Interviewer: The target is an HTH merR-type domain-containing protein from Bacillus, possibly just one domain of it: MTYVTSGEVCKLLNITKYTLRHYIDQDLVRPAKVTQNGYQLFDEKEIYTLYQILFLKTAGFSLKDINETFSKKSDVTLSYQDMLDKVEKQLQELVQVKQRLEHMLSIQNNLQLNRTTIQDRPTRYLKQIPHHLLKDETELDFKQIVHQKELDMSLFDERYYVIHLQDETTISYYVSNEQDYDVMLDAGSYAVKSFLAEHEEKVIEEIDTFLHEVPVEKEIEQPSYIILYENVPVSVTYQDSMVYTVEQKAGNSR

The starting design is a 63-residue minibinder: MDEIIEILKGASLHAVIQVAVLLYLLRRAEESGGEDDEEKKRYIEKLKRRIEAVLEEVERKKR

Here is the predicted structure of the unmutated complex.
């Protein structure tokens, strides 16, 4: 039998003597032997037990979960399958975070303020916000939303206003949702202008300017509309301002 | 435009967009040919009344 001291265990596993003492005090591991001089000695089983505890801690498991797995006195068994399922769930959550960050970065990197450009857009899938979740036609009612089951705030990240240019103006308020949608915005080339607004009333000047820069064909019997878009996670990074993008599909002429 | 923006301070985005669209339509109607068309004159007056109605509702909601 090969025994090592607590100092040798700490060196082998790259831990402090404080950490080792803590695990002993928590009954996660016990020395195999204590000498008359008071030296704690560990054999292979104790060293490997510590190694597995450290591995699971690095993977994000609590000492409670680890103790339940390694304790034969516990009625609750936490299998490695349960640990794997937890890690897989956490990985899926991080993939979602990464995808959201990539999208926000893309919006920021491609943002061109106060200049109308022609940009290609993919098909966009929009879900209408139910009227009972709105305070006004364009304002979320968070008192109502708080009572919703299983709220995912990322649902409200991308907000679209589809604005029909007619005297009985119709404004439909949507969120982006590829999984569950009511309408699609066609892929194609769009005239696009992004702008900062400190308050909502500033939007009138920007819409007015945009509409005069991108004329609507009078001789085509198609309803004309524009899109007002906000990526809210990007917008909140601007102090005291909102970032809007106004769009109209280009290339409707022959 | 400055008077309309002042009235629209504190208004909802919906009201702002309504006024923007109505002003756009008003300008297009005023700039179009056929200026002695009675139908055109009715339409222009309808748009003006719609703008006034939206602005009055905004001011009412301000208290």
């Amino acid at each position: 039998m090969t025994y090592v001291t607590s100092g040798e265990v700490c060196k082998l596993l790259n831990i402090t003597k404080y950490t080792l003492r803590h695990y002993i005090d928590q009954d996660l591991v016990r020395p195999a032997k204590v000498t008359q001089n008071g030296y704690q000695l560990f054999d292979e089983k104790e060293i490997y037990t510590l190694y597995q505890i450290l591995f699971l801690k690095t993977a994000g498991f609590s000492l409670k979960d680890i103790n339940e797995t390694f304790s034969k006195k516990s009625d609750v068994t936490l299998s490695y399958q349960d640990m794997l399922d937890k890690v897989e769930k956490q990985l899926q959550e991080l993939v979602q975070v990464k995808q959201r960050l990539e999208h926000m970065l893309s919006i920021q990197n491609n943002l061109q303020l106060n200049r109308t450009t022609i940009q290609d857009r993919p098909t966009r899938y929009l879900k209408q916000i139910p009227h009972h979740l709105l305070k006004d036609e364009t304002e979320l009612d968070f008192k109502q939303i708080v009572h919703q089951k299983e709220l995912d705030m990322s649902l409200f990240d991308e907000r679209y206003y589809v604005i029909h240019l007619q005297d009985e103006t119709t404004i439909s308020y949507y969120v982006s949702n590829e999984q569950d949608y009511d309408v699609m915005l066609d892929a194609g080339s769009y005239a696009v202008k992004s702008f900062l607004a400190e308050h909502e009333e500033k939007v009138i000047e920007e819409i007015d300017t945009f509409l005069h820069e991108v004329p609507v064909e009078k001789e085509i019997e198609q309803p004309s509309y524009i899109i007002l878009y906000e990526n809210v996670p990007v917008s909140v990074t601007y102090q005291d301002s909102m970032v809007y993008t106004v769009e109209q599909k280009a290339g409707n002429s022959r | 435009m400055d008077e309309i923006i002042e009235i629209l301070k504190g208004a909802s985005l919906h009201a702002v967009i309504q006024v923007a669209v109505l002003l756009y339509l008003l300008r297009r109607a005023e700039e179009s040919g056929g200026e002695d068309d009675e139908e055109k004159k009715r339409y222009i007056e309808k748009l003006k009344r719609r703008i006034e109605a939206v602005l009055e509702e905004v001011e009412r909601k301000k208290r």

How does it sit?

Designer: Mostly along its second helix. Binder residues here are numbered up to 63, and every higher number belongs to the target. Leu13 nestles among Tyr161, Glu200, Val203, Leu228 and Tyr244. Val16, Val19 and Ala20 lie against Ile204 on a target helix, while Val21, Tyr24 and Leu25 meet Leu165 on a loop. The third helix reaches the acidic Asp167 and Glu168. All structures and binding effects come from modeling, and none has been tested experimentally.

Interviewer: The first mutant has isoleucine in place of Met1, which grazes Ile204 and Asp208, and phenylalanine in place of Val16, which touches Glu200, Glu201, Val203 and Ile204. Is predicted binding better, worse or the same?

Designer: Worse. Ile1 makes no lasting contact, Phe16 loses Val203, and Ile5 and Lys9 leave the target helix. The ring may be too bulky there, though either substitution could be responsible.

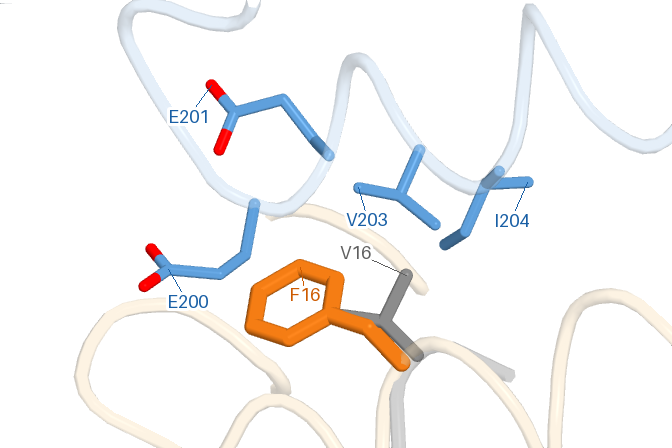
Phenylalanine in place of Val16 beside Glu200, Glu201, Val203 and Ile204, with the old side chain gray, the new one orange and target residues blue. Dashes in these pictures mark polar contacts in a single prediction; a bond that most other predictions lack is treated as absent in the text.

Interviewer: Take lysine in place of Leu8, which brushes Glu201 and Ile204, and aspartate in place of Lys9, which rests on Glu201. Do they disrupt association?

Designer: Yes, in the prediction. Lys8 loses Ile204. Asp9 makes a backbone hydrogen bond to Glu201 but brings negative charges together, a plausible cost.

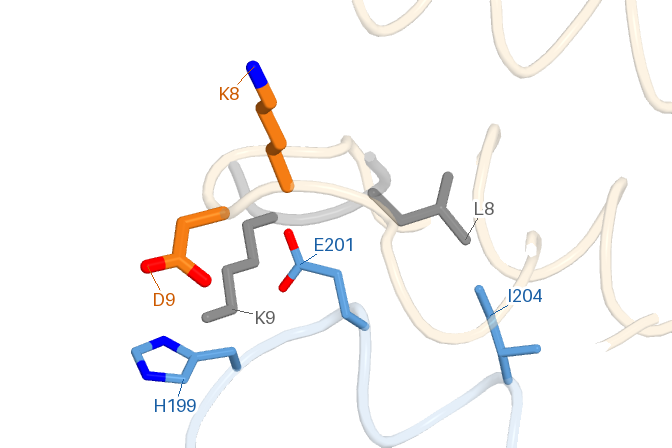
Lysine in place of Leu8 and aspartate in place of Lys9, near Glu201 and Ile204.

Interviewer: Is the binder improved by valine in place of Ile17, which touches Ile163 and Ile171, and tryptophan in place of Tyr24, which touches Leu165 and Leu211?

Designer: It appears not; predicted binding worsens. Trp24 adds Ile226, but the shorter Val17 loses Ile171, and Leu25 leaves the target loop. Those losses may outweigh the gain.

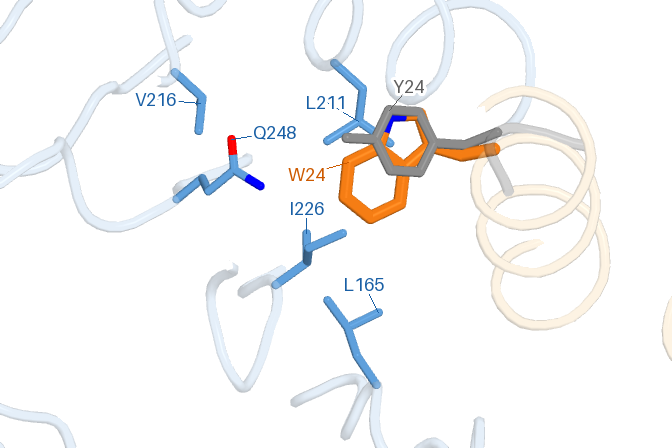
Tryptophan in place of Tyr24, with Leu165, Leu211 and Ile226.

Interviewer: How does isoleucine in place of both Val16, on the target helix, and Leu25, against Leu165, Gln166 and Asp167, compare with the current lead?

Designer: About the same in the model. Ile16 loses Val203, and Ile25 only skims Leu165, so Leu25's loop contacts seem dispensable.

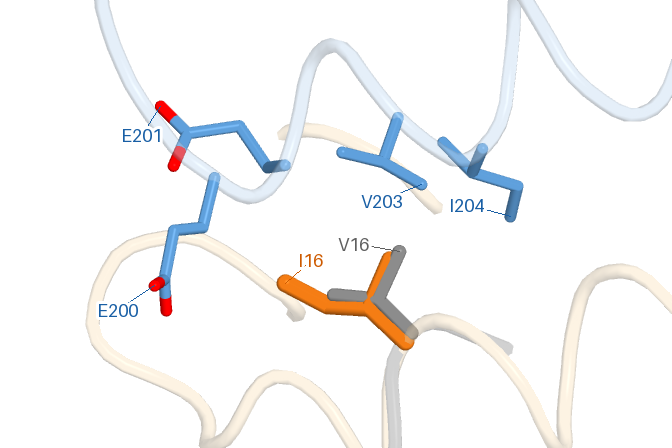
Isoleucine in place of Val16, with Glu200, Glu201, Val203 and Ile204.

Interviewer: Does alanine in place of the nestled Leu13, with glutamate in place of Lys46, a salt-bridge partner of Asp167, disrupt association?

Designer: Yes, predicted association weakens. Ala13 keeps only Tyr161, the salt bridge goes, and the binder shifts. Emptying a largely hydrophobic pocket and losing a charge pair could both hurt.

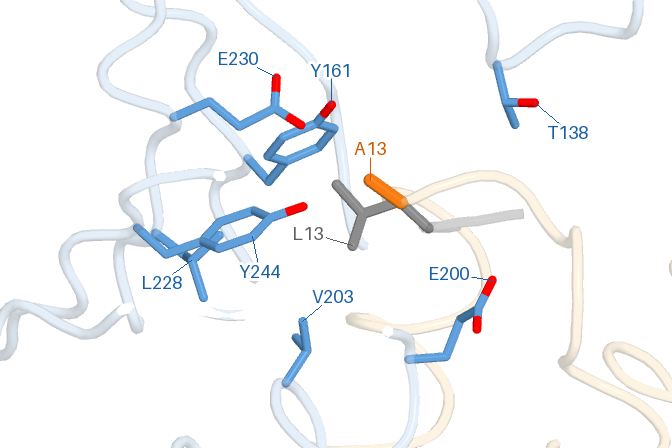
Alanine in place of Leu13, with Tyr161, Val203, Leu228 and Tyr244.

Interviewer: Is it improved by isoleucine in place of Val21, which touches Leu165 and Thr169, and tyrosine in place of Leu25, on that same loop?

Designer: Apparently not; the prediction hardly changes. Ile21 adds Ile163, but Tyr25 makes only glancing contact and His14 loses its backbone hydrogen bond to Thr138. Gains and losses may cancel.

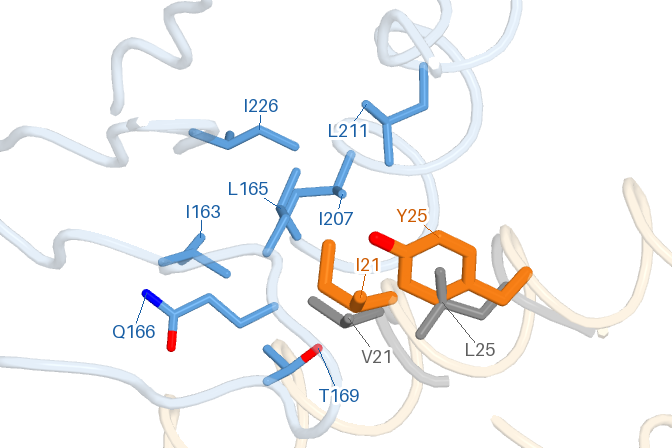
Isoleucine in place of Val21 and tyrosine in place of Leu25, near Ile163, Leu165 and Thr169.

Interviewer: What about leucine in place of Tyr24, against Leu165 and Leu211, and serine in place of Tyr43, against Asp167?

Designer: Predicted binding is far worse. Ser43 loses contact, and Leu24, Val21 and Leu25 all let go of Leu165. Tyrosine may fit position 24 particularly well, although neither of its replacements appears alone.

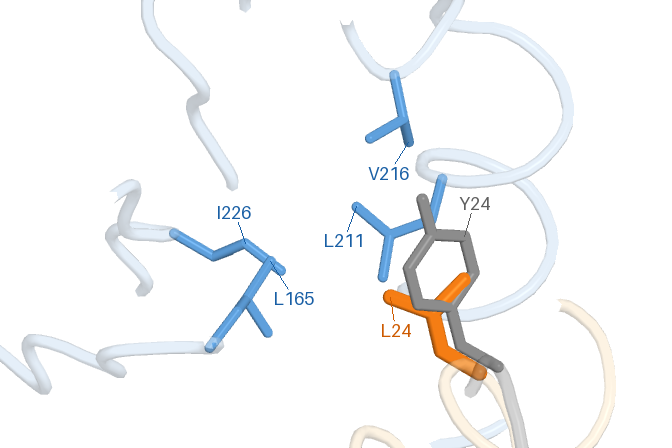
Leucine in place of Tyr24, with Leu165 and Leu211.

Interviewer: Does phenylalanine in place of Leu13, in its pocket, disrupt association when paired with isoleucine in place of Leu25, on the loop?

Designer: Yes, according to the model. Phe13 keeps the pocket contacts and adds Glu139, but the binder shifts, Val16 loses Glu200 and Val203, and Ile25 makes only faint contacts. Since Ile25 is tolerated in an earlier mutant, the ring's bulk is the likelier cause.

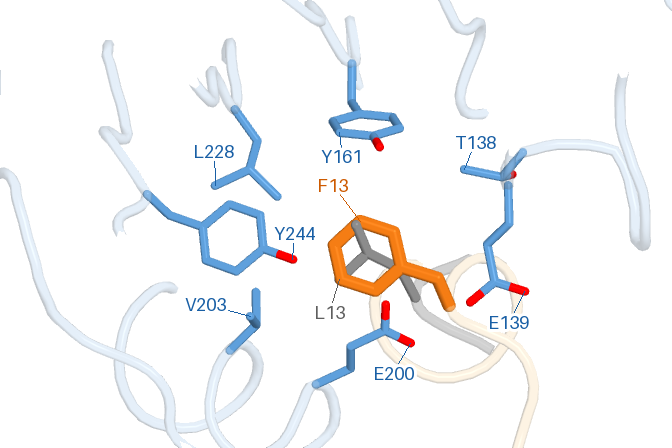
Phenylalanine in place of Leu13, with Glu139, Tyr161, Val203 and Tyr244.

Interviewer: Is the binder improved by methionine in place of Leu8, which grazes Glu201 and Ile204, and arginine in place of Tyr43, which rests on Asp167?

Designer: It appears so in the prediction, and both carry forward. Met8 settles on Ile204, while Arg43 forms a salt bridge with Asp167 and Lys46 loses its own. Either the hydrophobic contact or the new charge pair could help.

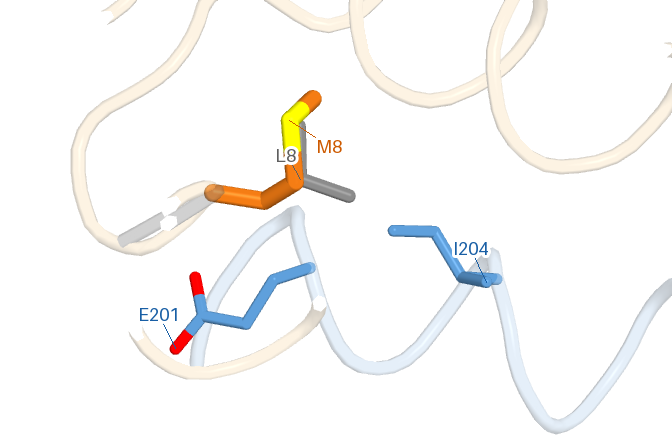
Methionine in place of Leu8, with Glu201 and Ile204.

Interviewer: Now take methionine in place of the pocket's Leu13, and asparagine in place of Arg50, which bonds to Asp167's backbone and pairs with Glu168. Better, worse or the same?

Designer: Predicted to match the current lead, roughly. Met13 trades Leu228 for Val203, probably serving because it is flexible and close to leucine in size. Asn50 merely brushes Asp167, so that salt bridge seems optional.

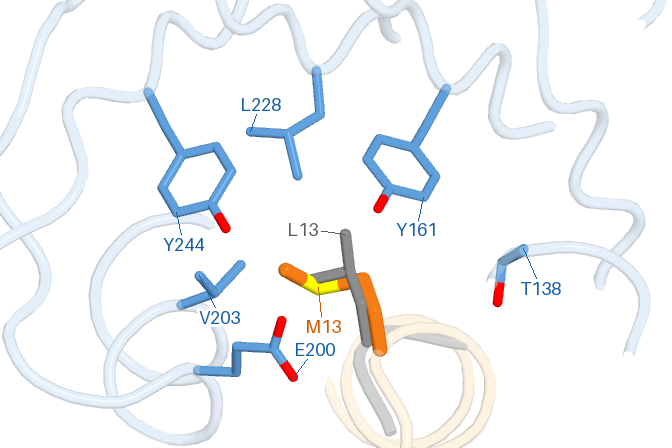
Methionine in place of Leu13, with Tyr161, Val203, Leu228 and Tyr244.

Interviewer: His14 hydrogen-bonds to Glu137 and Thr138 and touches Ile171, while Lys41 has no stable contact. Does lysine in place of His14, with glutamate in place of Lys41, disrupt association?

Designer: No, predicted association is essentially unaffected. Lys14 lies along Asp136, Glu137 and Thr138 and keeps the backbone bond to Thr138, which may compensate for losing Ile171. Glu41 stays out of contact.

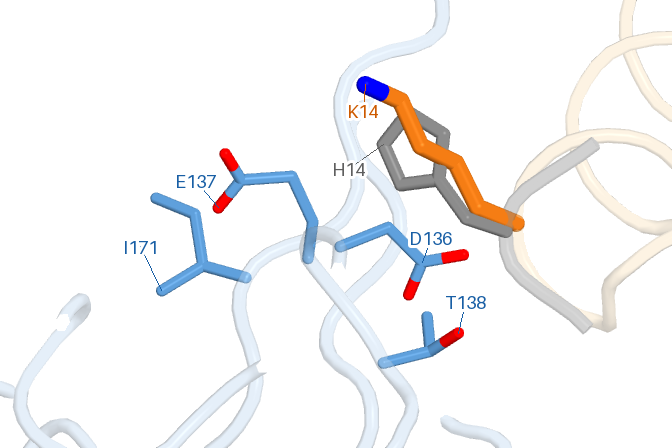
Lysine in place of His14, with Asp136, Glu137, Thr138 and Ile171.

Interviewer: Is it improved by arginine in place of Gly10 and leucine in place of Ser12, loop residues that skim Glu201 and Asp136, respectively?

Designer: It appears not; predicted binding falls sharply. Arg10 still only skims Glu201, Leu12 presses on Asp136, and His14 loses its backbone bond to Thr138. The loop may need glycine's flexibility or serine's small size.

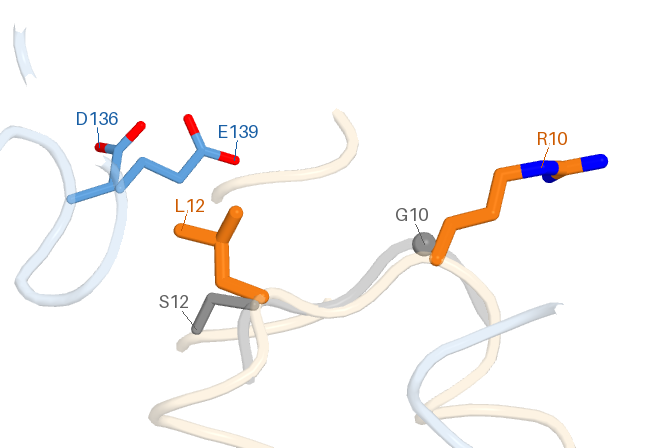
Arginine in place of Gly10 and leucine in place of Ser12, near Asp136 and Glu139.

Interviewer: How about tyrosine in place of His14, against Glu137, Thr138 and Ile171, and isoleucine in place of Val54, which has no regular target contact?

Designer: Better in the model, making this the current lead. Tyr14 keeps the Thr138 backbone bond and touches Glu137 and Thr170, while Leu13 gains Thr138. The broad ring may cover this loop well, though Ile54, still out of contact, could contribute indirectly.

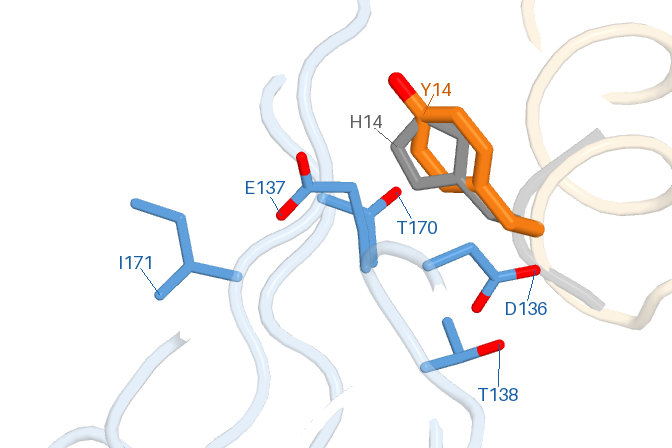
Tyrosine in place of His14, with Glu137, Thr138 and Thr170.

Interviewer: Does asparagine in place of both Lys9, on Glu201, and Tyr14, on Glu137, Thr138 and Thr170, disrupt association?

Designer: Yes, it is predicted to. Asn9 gains a hydrogen bond to Glu201, but Asn14 retains only Thr138. Reduced coverage, or the loss of positive charge beside Glu201, could explain it.

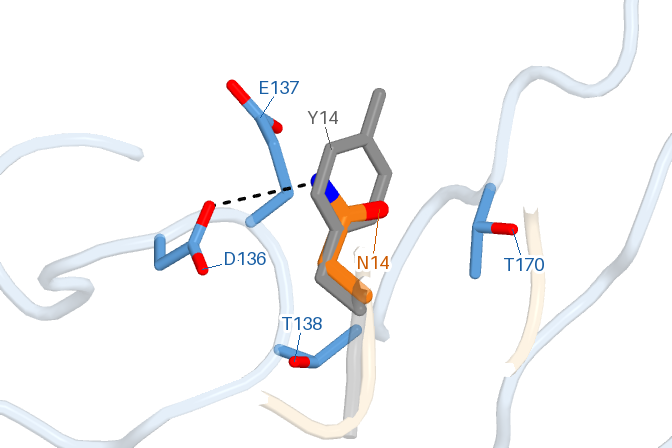
Asparagine in place of Tyr14, with Glu137, Thr138 and Thr170.

Interviewer: Is the binder improved by glutamine in place of Ala20, against Ile204 and Ile207, and phenylalanine in place of Leu25, now against Glu168?

Designer: It appears not; modeled binding is much worse. Phe25 adds Leu165, while Gln20 swaps Ile204 for Asp208. Position 25 accepts a tyrosine ring earlier, so I suspect glutamine is too large and polar for its hydrophobic spot.

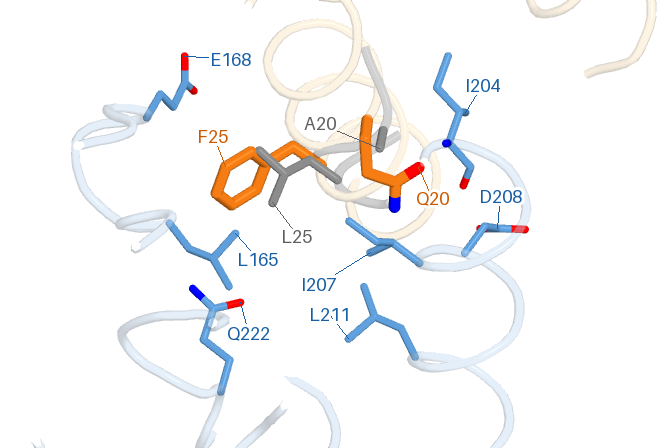
Glutamine in place of Ala20 and phenylalanine in place of Leu25, near Leu165, Ile204, Ile207 and Asp208.

Interviewer: And alanine in place of Leu13, in the pocket, with leucine in place of Ala20, on those two isoleucines?

Designer: Far worse, by prediction. Ala13 touches only Glu200, Leu20 only Asp208, and the binder shifts. Even a hydrophobic replacement seems too big at position 20, though the emptied pocket may share the blame.

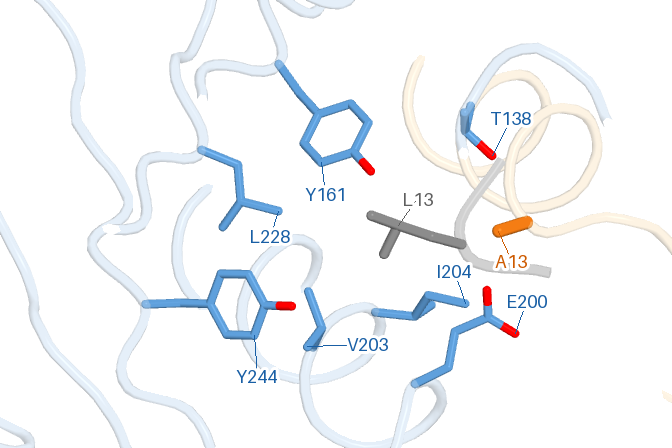
Alanine in place of Leu13, with Tyr161, Glu200, Leu228 and Tyr244.

Interviewer: Does tyrosine in place of both Ile5, against Glu201 and Glu205, and Ser12, hydrogen-bonded to Asp136, disrupt association?

Designer: Yes, the model has it weakening. Tyr5 trades Glu201 for Ile204, and Tyr12 touches Asp136 without the hydrogen bond. As with leucine, bulk at position 12 may be unwelcome.

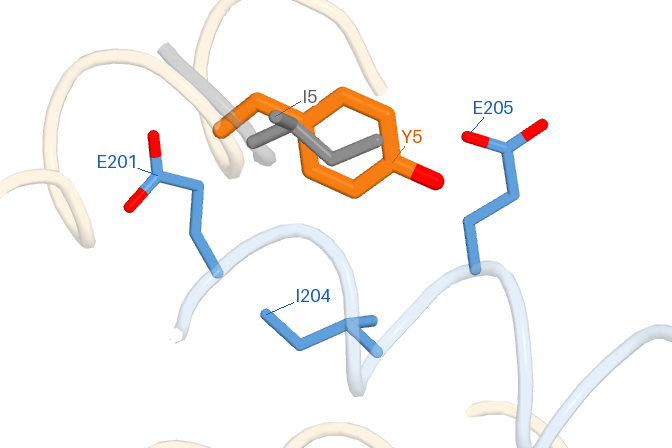
Tyrosine in place of Ile5, with Glu201, Ile204 and Glu205.

Interviewer: Is the binder improved by alanine in place of Val16, against Glu200, Glu201, Val203 and Ile204, and aspartate in place of Arg28, which now just brushes Gln222?

Designer: Predictions suggest so, and both are kept. Asp28 forms a salt bridge with Lys218. Ala16 touches only Ile204, while Ile5 gains Ile204 and Tyr24 gains Val216. Charge pairing, a closer fit around alanine, or both may be responsible.

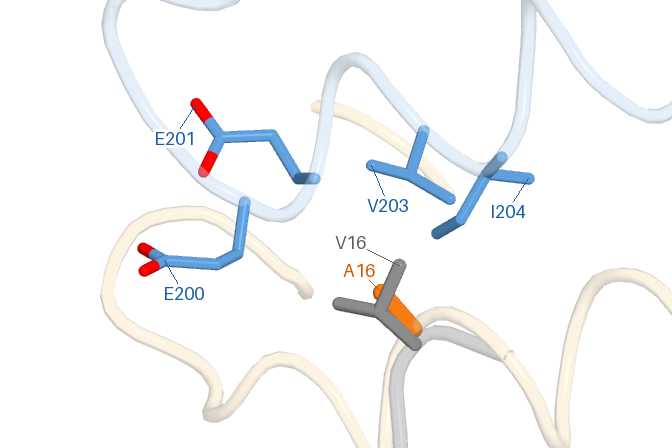
Alanine in place of Val16, with Glu200, Glu201, Val203 and Ile204.

Interviewer: Which design is best overall?

Designer: That last mutant, carrying Met8, Tyr14, Ala16, Asp28, Arg43 and Ile54. It has a confidently modeled interface and is predicted to bind far better than the start: MDEIIEIMKGASLYAAIQVAVLLYLLRDAEESGGEDDEEKKRRIEKLKRRIEAILEEVERKKR

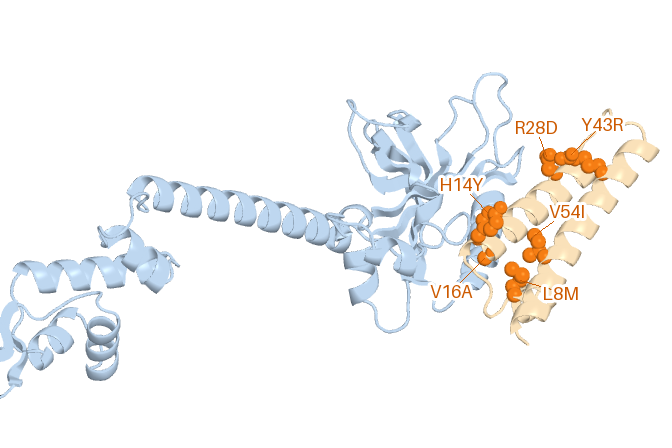
The final complex, with the target pale blue, the binder pale orange and side chains that differ from the start as orange spheres.

Interviewer: What does this target want from a binder?

Designer: Substitutions come in pairs, so individual preferences are inferences. The predictions favor a medium-sized hydrophobic residue at binder position 13, leucine or methionine, in the pocket by Tyr161 and Tyr244. They favor tyrosine at 14, with its backbone bond to Thr138, and at 24, over Leu165 and Leu211. Against the Ile204 helix they favor methionine at 8 and small residues at 16 and 20, with Ile17 and Val21 covering Ile163 and Leu165.

At the edges, they favor lysine at 9 by Glu201 and aspartate at 28 by Lys218. Arginine at 43 may help, though its salt bridge is absent from the final model. Positions 25 and 50 seem more forgiving. Avoid alanine or phenylalanine at 13, a ring at 16, anything larger than alanine at 20, an acid at 9, and bulk at loop positions 10 and 12.